# Mutating a minibinder against a Knr4/Smi1-like protein

## The starting design

The starting design was an 85-residue helical minibinder, and its target was a Knr4/Smi1-like domain-containing protein, or possibly one domain of it. All structures and binding outcomes here came from computation, and none was measured.

Target: MIKYKLINSSQAIYEDNITEIEKLLNIKFPKDLQELYLAFNGGKIEGDKNVYISNSCAEYSIKTFMPIKYKRFTEDQLLEENTIYFINKKLVSNNYLIFSMDWGGFPFCYDLQNGSIYFANLEIEESDKRMELVANSLEEFINGMKTEEEAYN

Starting binder: MLREVVEEVIAKFEELVSKMDLSEEEKEVVRELIEHVRSAKTDSSKNHRLYNGPRKARELAKEYGVTGVNPIVKAWKKALRKLGL

Here is the predicted structure of the unmutated complex.
Amino acid sequence: MIKYKLINSSQAIYEDNITEIEKLLNIKFPKDLQELYLAFNGGKIEGDKNVYISNSCAEYSIKTFMPIKYKRFTEDQLLEENTIYFINKKLVSNNYLIFSMDWGGFPFCYDLQNGSIYFANLEIEESDKRMELVANSLEEFINGMKTEEEAYN
Amino acid sequence: MLREVVEEVIAKFEELVSKMDLSEEEKEVVRELIEHVRSAKTDSSKNHRLYNGPRKARELAKEYGVTGVNPIVKAWKKALRKLGL
């Protein structure tokens, strides 16, 4: 069970908005990700939890969970816009859905085949070598988030 | 312009690190982190490396056998904050 809320979410969305995204992206939206977005349309994890340290001891910084349909501000980025962009540019394979970004603009990707969370290191030219396993599920990813105080002290 | 931001962050980071009592291996992590960020050739790469300093510091710590990298990570993040980033 995901134990944290997102804050600074965009306008709420509903199941018909999820259906629209499924048609736009030609995918089946994952149940766990759908439940998160129906509860909180993007945002950041409450309590300033924005550091994730993986089982392989790699560190990731999380800037935002991108909203669906409704931008929070003019320069905001939507989940569907980024997914289309990254797939069309062949930056990641089409089995990924881009739902989150780090501060450097590198994406966190939901693997539609198995529900694992990956990070795409865009400095690696070979698209088949840039994907790093971050967490084995959305639940593990969110529940494992730490504050800087928790991560570095 | 982004090159100037990179150098300002590095200068602040160096100031913070100069107050720390670092091992030779920790000094290598610091040196290589700075070179990694400074050597970025595009604005996209500069931006990424600026914000992913902690990630790179941990990678370098593994390479140099450093177990206490958190103070270096904290110094890097503090340098960013001091410059409004």

The binder's helix 3 lay across the target's W103, F106 and F119, with binder R49 and R58 forming salt bridges to target E123 and E59. Helix 4 rested against target Y152 and paired its positive side chains with target E148.

Each trial mutated the binder and was compared with the working design, the best one so far.

## Trial 1: R to K at position 49, R to V at position 58

This pair was predicted to bind far worse. Binder K49 kept the salt bridge to target E123 but no longer packed against it, while the short, uncharged V58 lost the bridge to target E59. Either loss could have mattered.

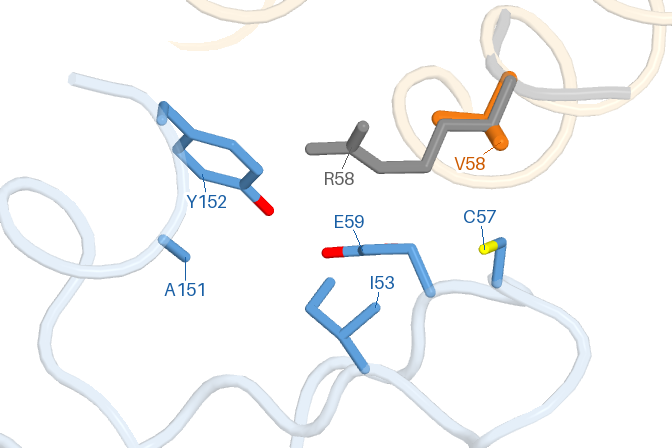
R to V at position 58 near target E59 and Y152, with the old side chain gray, the new one orange and target residues blue. Each close-up shows one of several predicted models, with close polar atoms joined by dashes; a bond that most other predictions lack is treated as absent in the text.

## Trial 2: R to D at position 58, N to L at position 70

Predicted binding improved, and this became the working design. The pose shifted. On helix 4, L70 traded a hydrogen bond to target Y152's backbone for packing against target E149 and Y152. D58 also packed on Y152, despite sitting near the like charge of target E59. The added packing may have outweighed that repulsion.

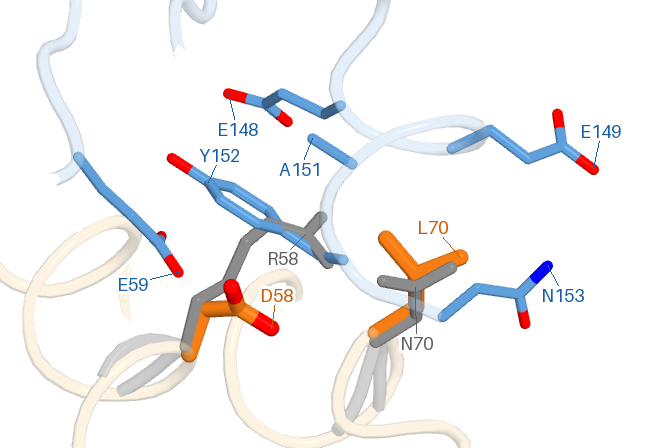
R to D at position 58 and N to L at position 70 near target E59, E149 and Y152, with the old binder laid onto the new pose.

## Trial 3: R to A at position 55, D to R at position 58

The variant was predicted to bind worse. R58 restored its salt bridge to target E59, but binder K62 lost its own as the pose shifted. The small A55 also gave up packing on target Y60.

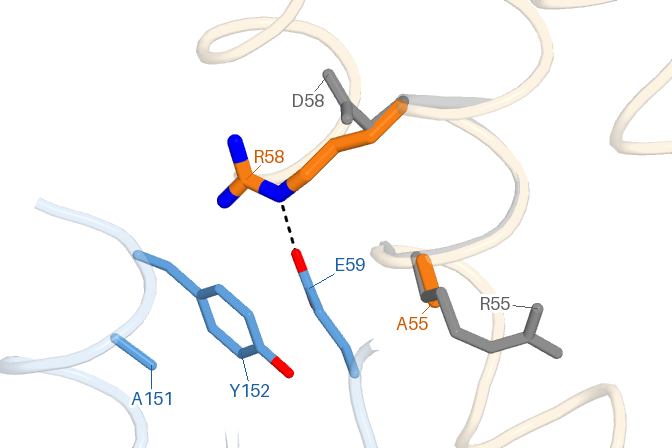
R to A at position 55 and D to R at position 58 near target E59 and Y152, with the old binder laid onto the new pose.

## Trial 4: Y to F at position 51, E to R at position 59

Together these mutations made predicted binding far worse. F51, lacking tyrosine's hydroxyl, still packed on target W103, and binder position 59 only grazed the target before and after. Binder V69 lost contact with target Y152, but the contacts hardly explained so large a drop.

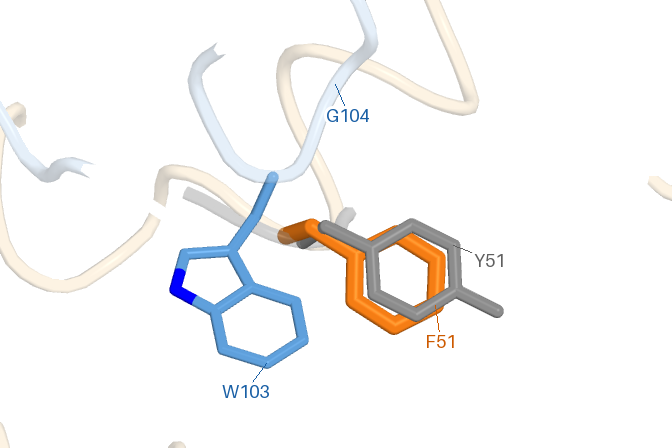
Y to F at position 51 beside target W103 and G104.

## Trial 5: Y to V at position 51, D to L at position 58

The prediction was for far worse binding. V51 offered target W103 a smaller surface than a ring would. L58 removed the like-charge pairing with target E59 but stopped packing against it, and binder K62's salt bridge there disappeared.

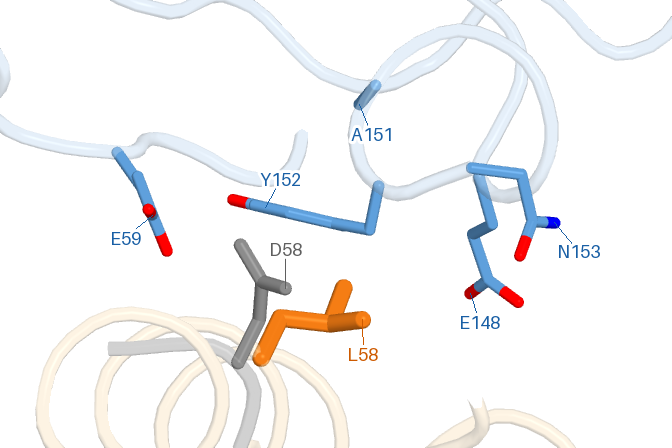
D to L at position 58 near target E59 and Y152.

## Trial 6: T to N at position 67

This single mutation was predicted to bind far worse. In the loop between helices 3 and 4, T67 had brushed target N153, whereas N67 made no lasting contact. So small a contact change did not explain the result; the loop's shape may have mattered.

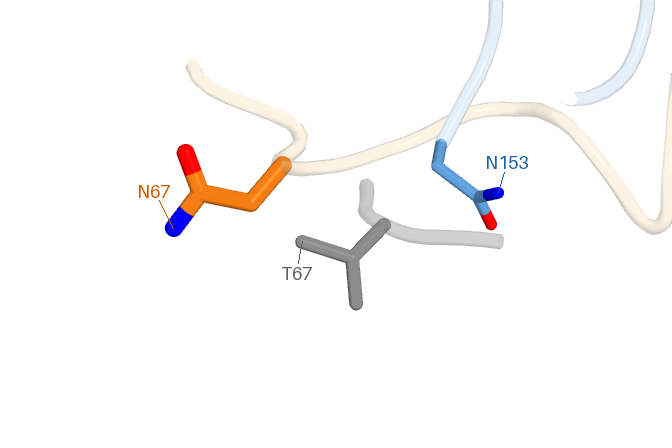
T to N at position 67 near target N153.

## Trial 7: R to S at position 49

Serine here was predicted to bind far worse, and the binder could not be placed reliably. R49 had formed a salt bridge with target E123. Serine has neither the charge nor the reach, suggesting that arginine helped anchor helix 3.

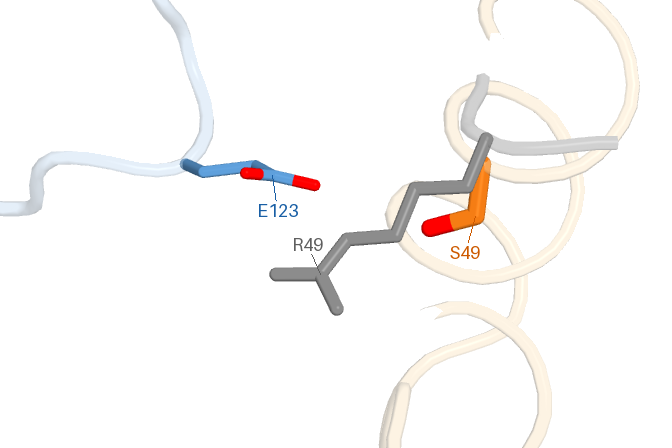
R to S at position 49 near target E123.

## Trial 8: D to R at position 58, Y to H at position 64

Binding was predicted to be worse. Position 64 stayed clear of the target. R58 bridged to target E59 and hydrogen-bonded to target A151's backbone, but, as in trial 3, the pose moved and binder K62 lost its bridge while N52 lost its bond to target S61. Arginine may have gained its partner at its neighbours' expense.

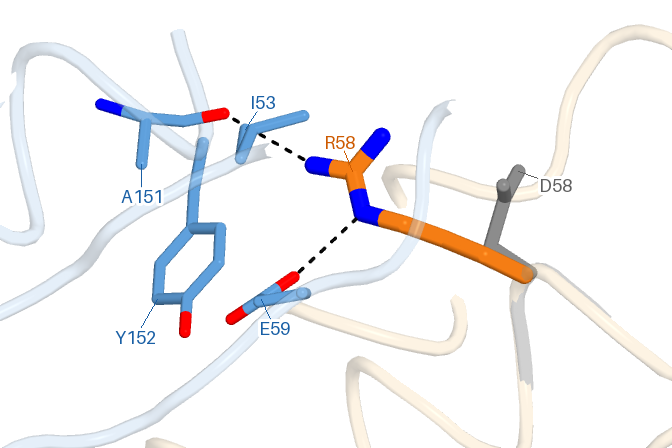
D to R at position 58 near target E59 and A151, with the old binder laid onto the new pose.

## Trial 9: S to I at position 44, L to A at position 83

This pair was predicted to bind better and was carried forward. S44 had scarcely reached target F106, whereas the larger, nonpolar I44 packed against its ring. Position 83 stayed off the interface, making isoleucine the likelier cause, though it was not tested alone.

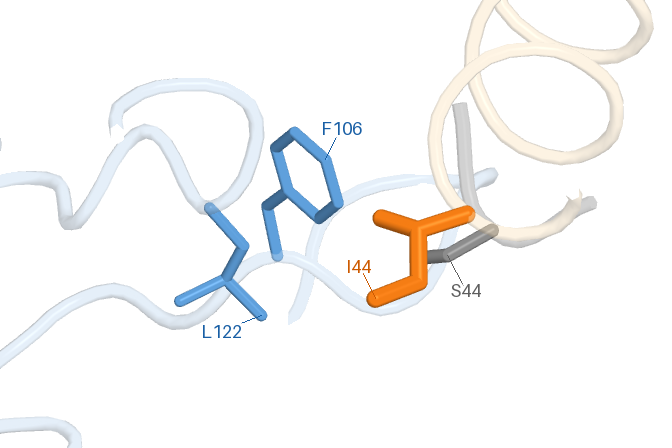
S to I at position 44 beside target F106 and L122.

## Trial 10: Y to L at position 51, N to S at position 52

Predicted binding became far worse, with no trustworthy pose. The mutations removed the binder's ring against target W103 and shortened the side chain that had hydrogen-bonded to target S61. Their effects could not be separated.

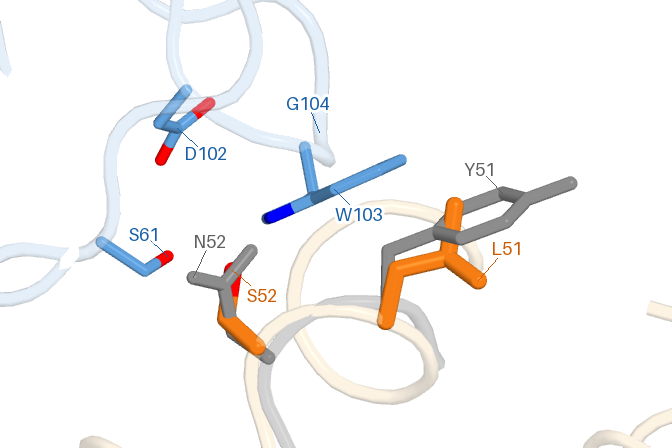
Y to L at position 51 and N to S at position 52 near target S61 and W103.

## Trial 11: S to P at position 45, P to V at position 54

These were predicted to bind far worse and left the pose uncertain. Proline could not supply the hydrogen bond that binder S45 had made to target E123. P54 had only skimmed target Y152, but moving a proline could also have reshaped helix 3.

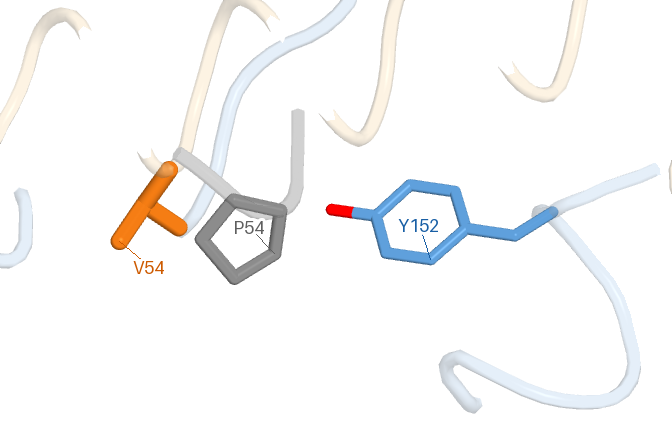
P to V at position 54 near target Y152, with the variant laid onto the earlier pose.

## Trial 12: E to D at position 26

The shorter acid was predicted to bind better and joined the working design. Neither residue at this helix 2 position held any contact with the target. Binder K62 gained a hydrogen bond to target A151's backbone, but the contacts did not reveal how the two were linked.

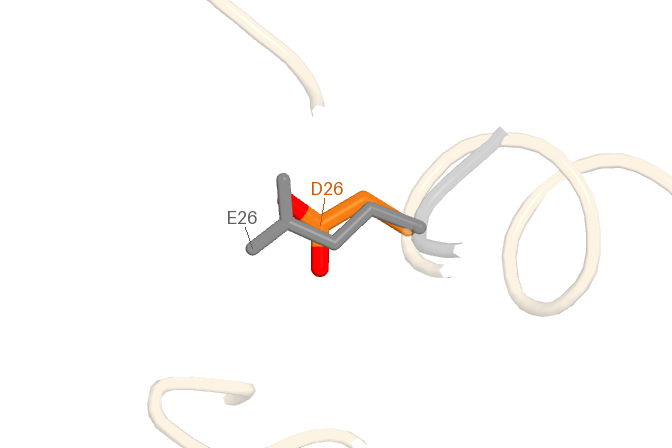
E to D at position 26, with no target residue close enough to draw.

## Trial 13: I to F at position 44, L to F at position 70

Far worse binding was predicted, and no dependable pose emerged. I44 had fitted against target F106 and L122, and L70 against target E148, E149 and Y152. A rigid ring may have been too bulky at one or both sites.

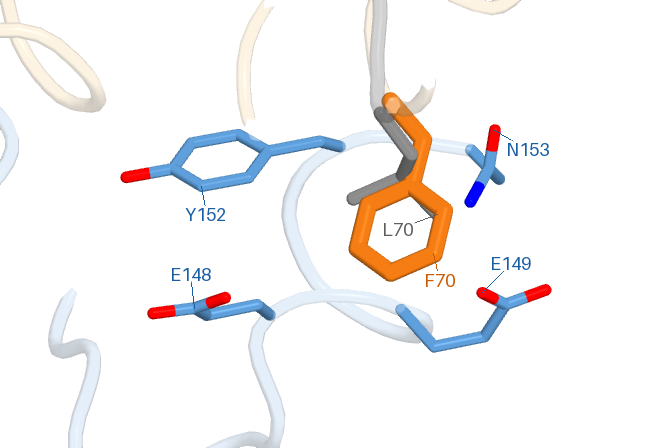
L to F at position 70 near target E148, E149 and Y152.

## Trial 14: Y to E at position 51, N to E at position 52

The glutamates were predicted to bind far worse, without a reliable placement. Y51 had packed on target W103 and G104, and N52 had hydrogen-bonded to target S61 and W103's backbone. Negative charges probably suited neither the aromatic surface nor nearby target D102.

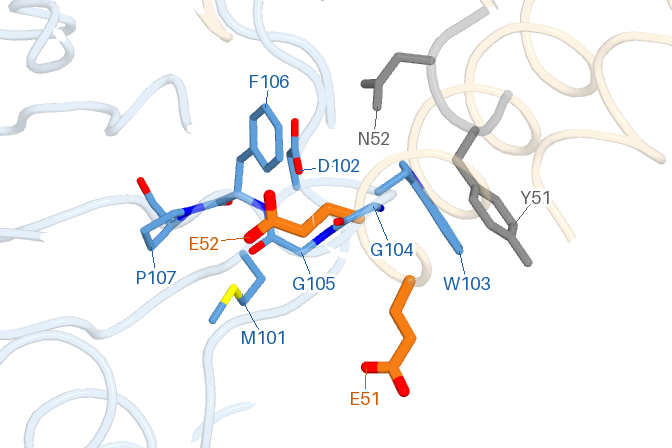
Y to E at position 51 and N to E at position 52 near target D102, W103 and G104, with the variant laid onto the earlier pose.

## Trial 15: R to E at position 55

The charge reversal was predicted to bind worse. Like arginine, E55 packed on target E59 and Y60, and it added hydrogen bonds to target S61. However, binder N52 lost its bonds to target S61 and W103, so the new contacts may have displaced more useful ones.

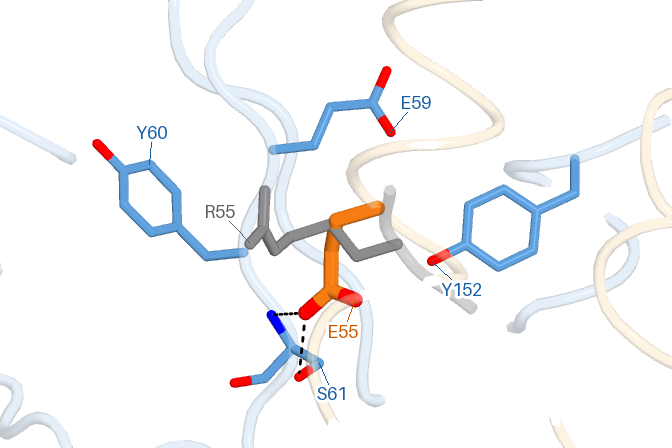
R to E at position 55 beside target E59, Y60 and S61.

## Trial 16: K to Y at position 62

Tyrosine made predicted binding far worse. K62 had bridged to target E59, hydrogen-bonded to target A151's backbone and packed on target N153. Y62 kept none of this, suggesting that the site needed a flexible, positive side chain.

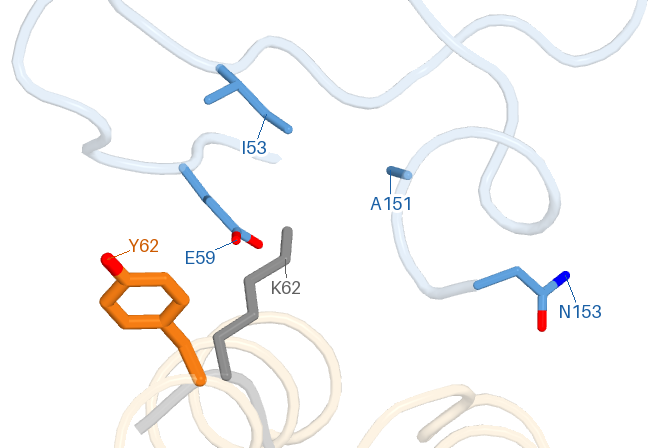
K to Y at position 62 near target E59, A151 and N153.

## Trial 17: Y to H at position 51, D to Y at position 58

This combination was predicted to bind worse. H51 still met target W103 but no longer G104. Y58 added packing on target I53 but lost aspartate's hydrogen bond to target N153's backbone, and binder N52's hydrogen bonds disappeared too.

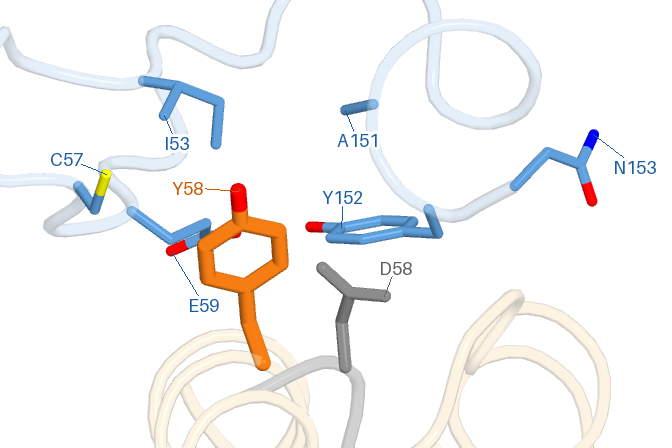
D to Y at position 58 near target I53, E59, Y152 and N153.

## Trial 18: H to R at position 48, Y to Q at position 51

The result was far worse predicted binding. R48 replaced a hydrogen bond to target D102 with a salt bridge and reached target F119. Yet Q51 lost target G104, and binder I44 and S45 lost contacts with target L122 and E123, perhaps because helix 3 sat less snugly.

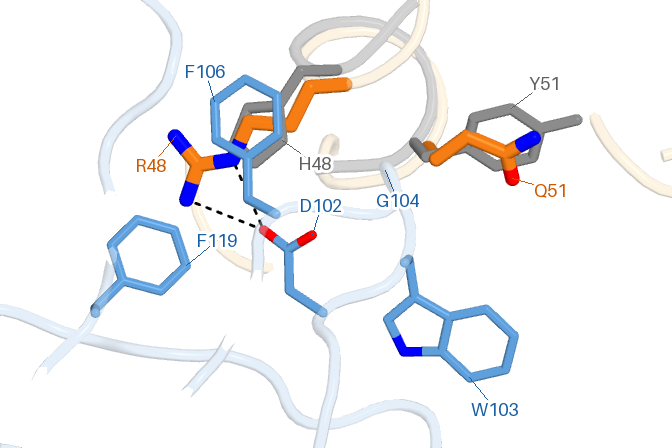
H to R at position 48 and Y to Q at position 51 near target D102, W103 and F106.

## Trial 19: N to S at position 47, R to H at position 55

This variant was predicted to bind far worse. S47 lost a faint contact with target G104, and the shorter H55 no longer packed on target E59 and Y60. Binder I44, S45 and Y51 also shed contacts, suggesting a loosening along helix 3.

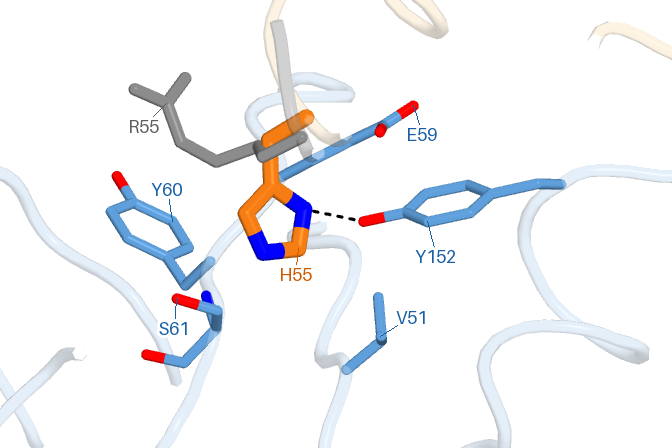
R to H at position 55 near target E59 and Y60.

## The overall best design

Trial 12 gave the best design, predicted to bind far better than the start and with a confidently modelled interface. It carried D26, I44, D58, L70 and A83.

Final binder: MLREVVEEVIAKFEELVSKMDLSEEDKEVVRELIEHVRSAKTDISKNHRLYNGPRKADELAKEYGVTGVLPIVKAWKKALRKAGL

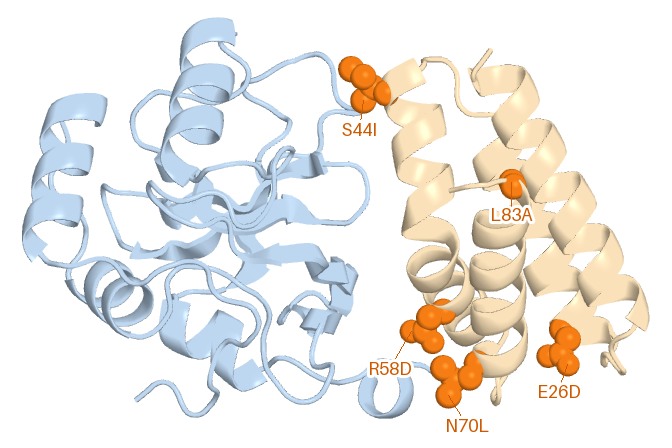
The final complex, with the target pale blue, the binder pale orange and side chains that differ from the start as orange spheres.

## What this target wants

The predictions favored nonpolar, non-aromatic side chains at two sites: binder I44 against target F106 and L122, and binder L70, with V69 and V73, around target Y152. Every variant lacking binder Y51, which lay on target W103 and G104, fared worse, though each carried another mutation.

The clearest polar preferences were binder R49 for target E123, K62 for target E59, and R55 along target E59 and Y60. Binder S45, H48 and N52 supplied hydrogen bonds, and D58 reached target N153's backbone.

The predictions argued against enlarging both 44 and 70 to rings, putting acids at both 51 and 52, and replacing loop residue T67 with asparagine. They also discouraged adding positive charge simply because an acid was near: new salt bridges from binder positions 48 and 58 came with lost contacts elsewhere.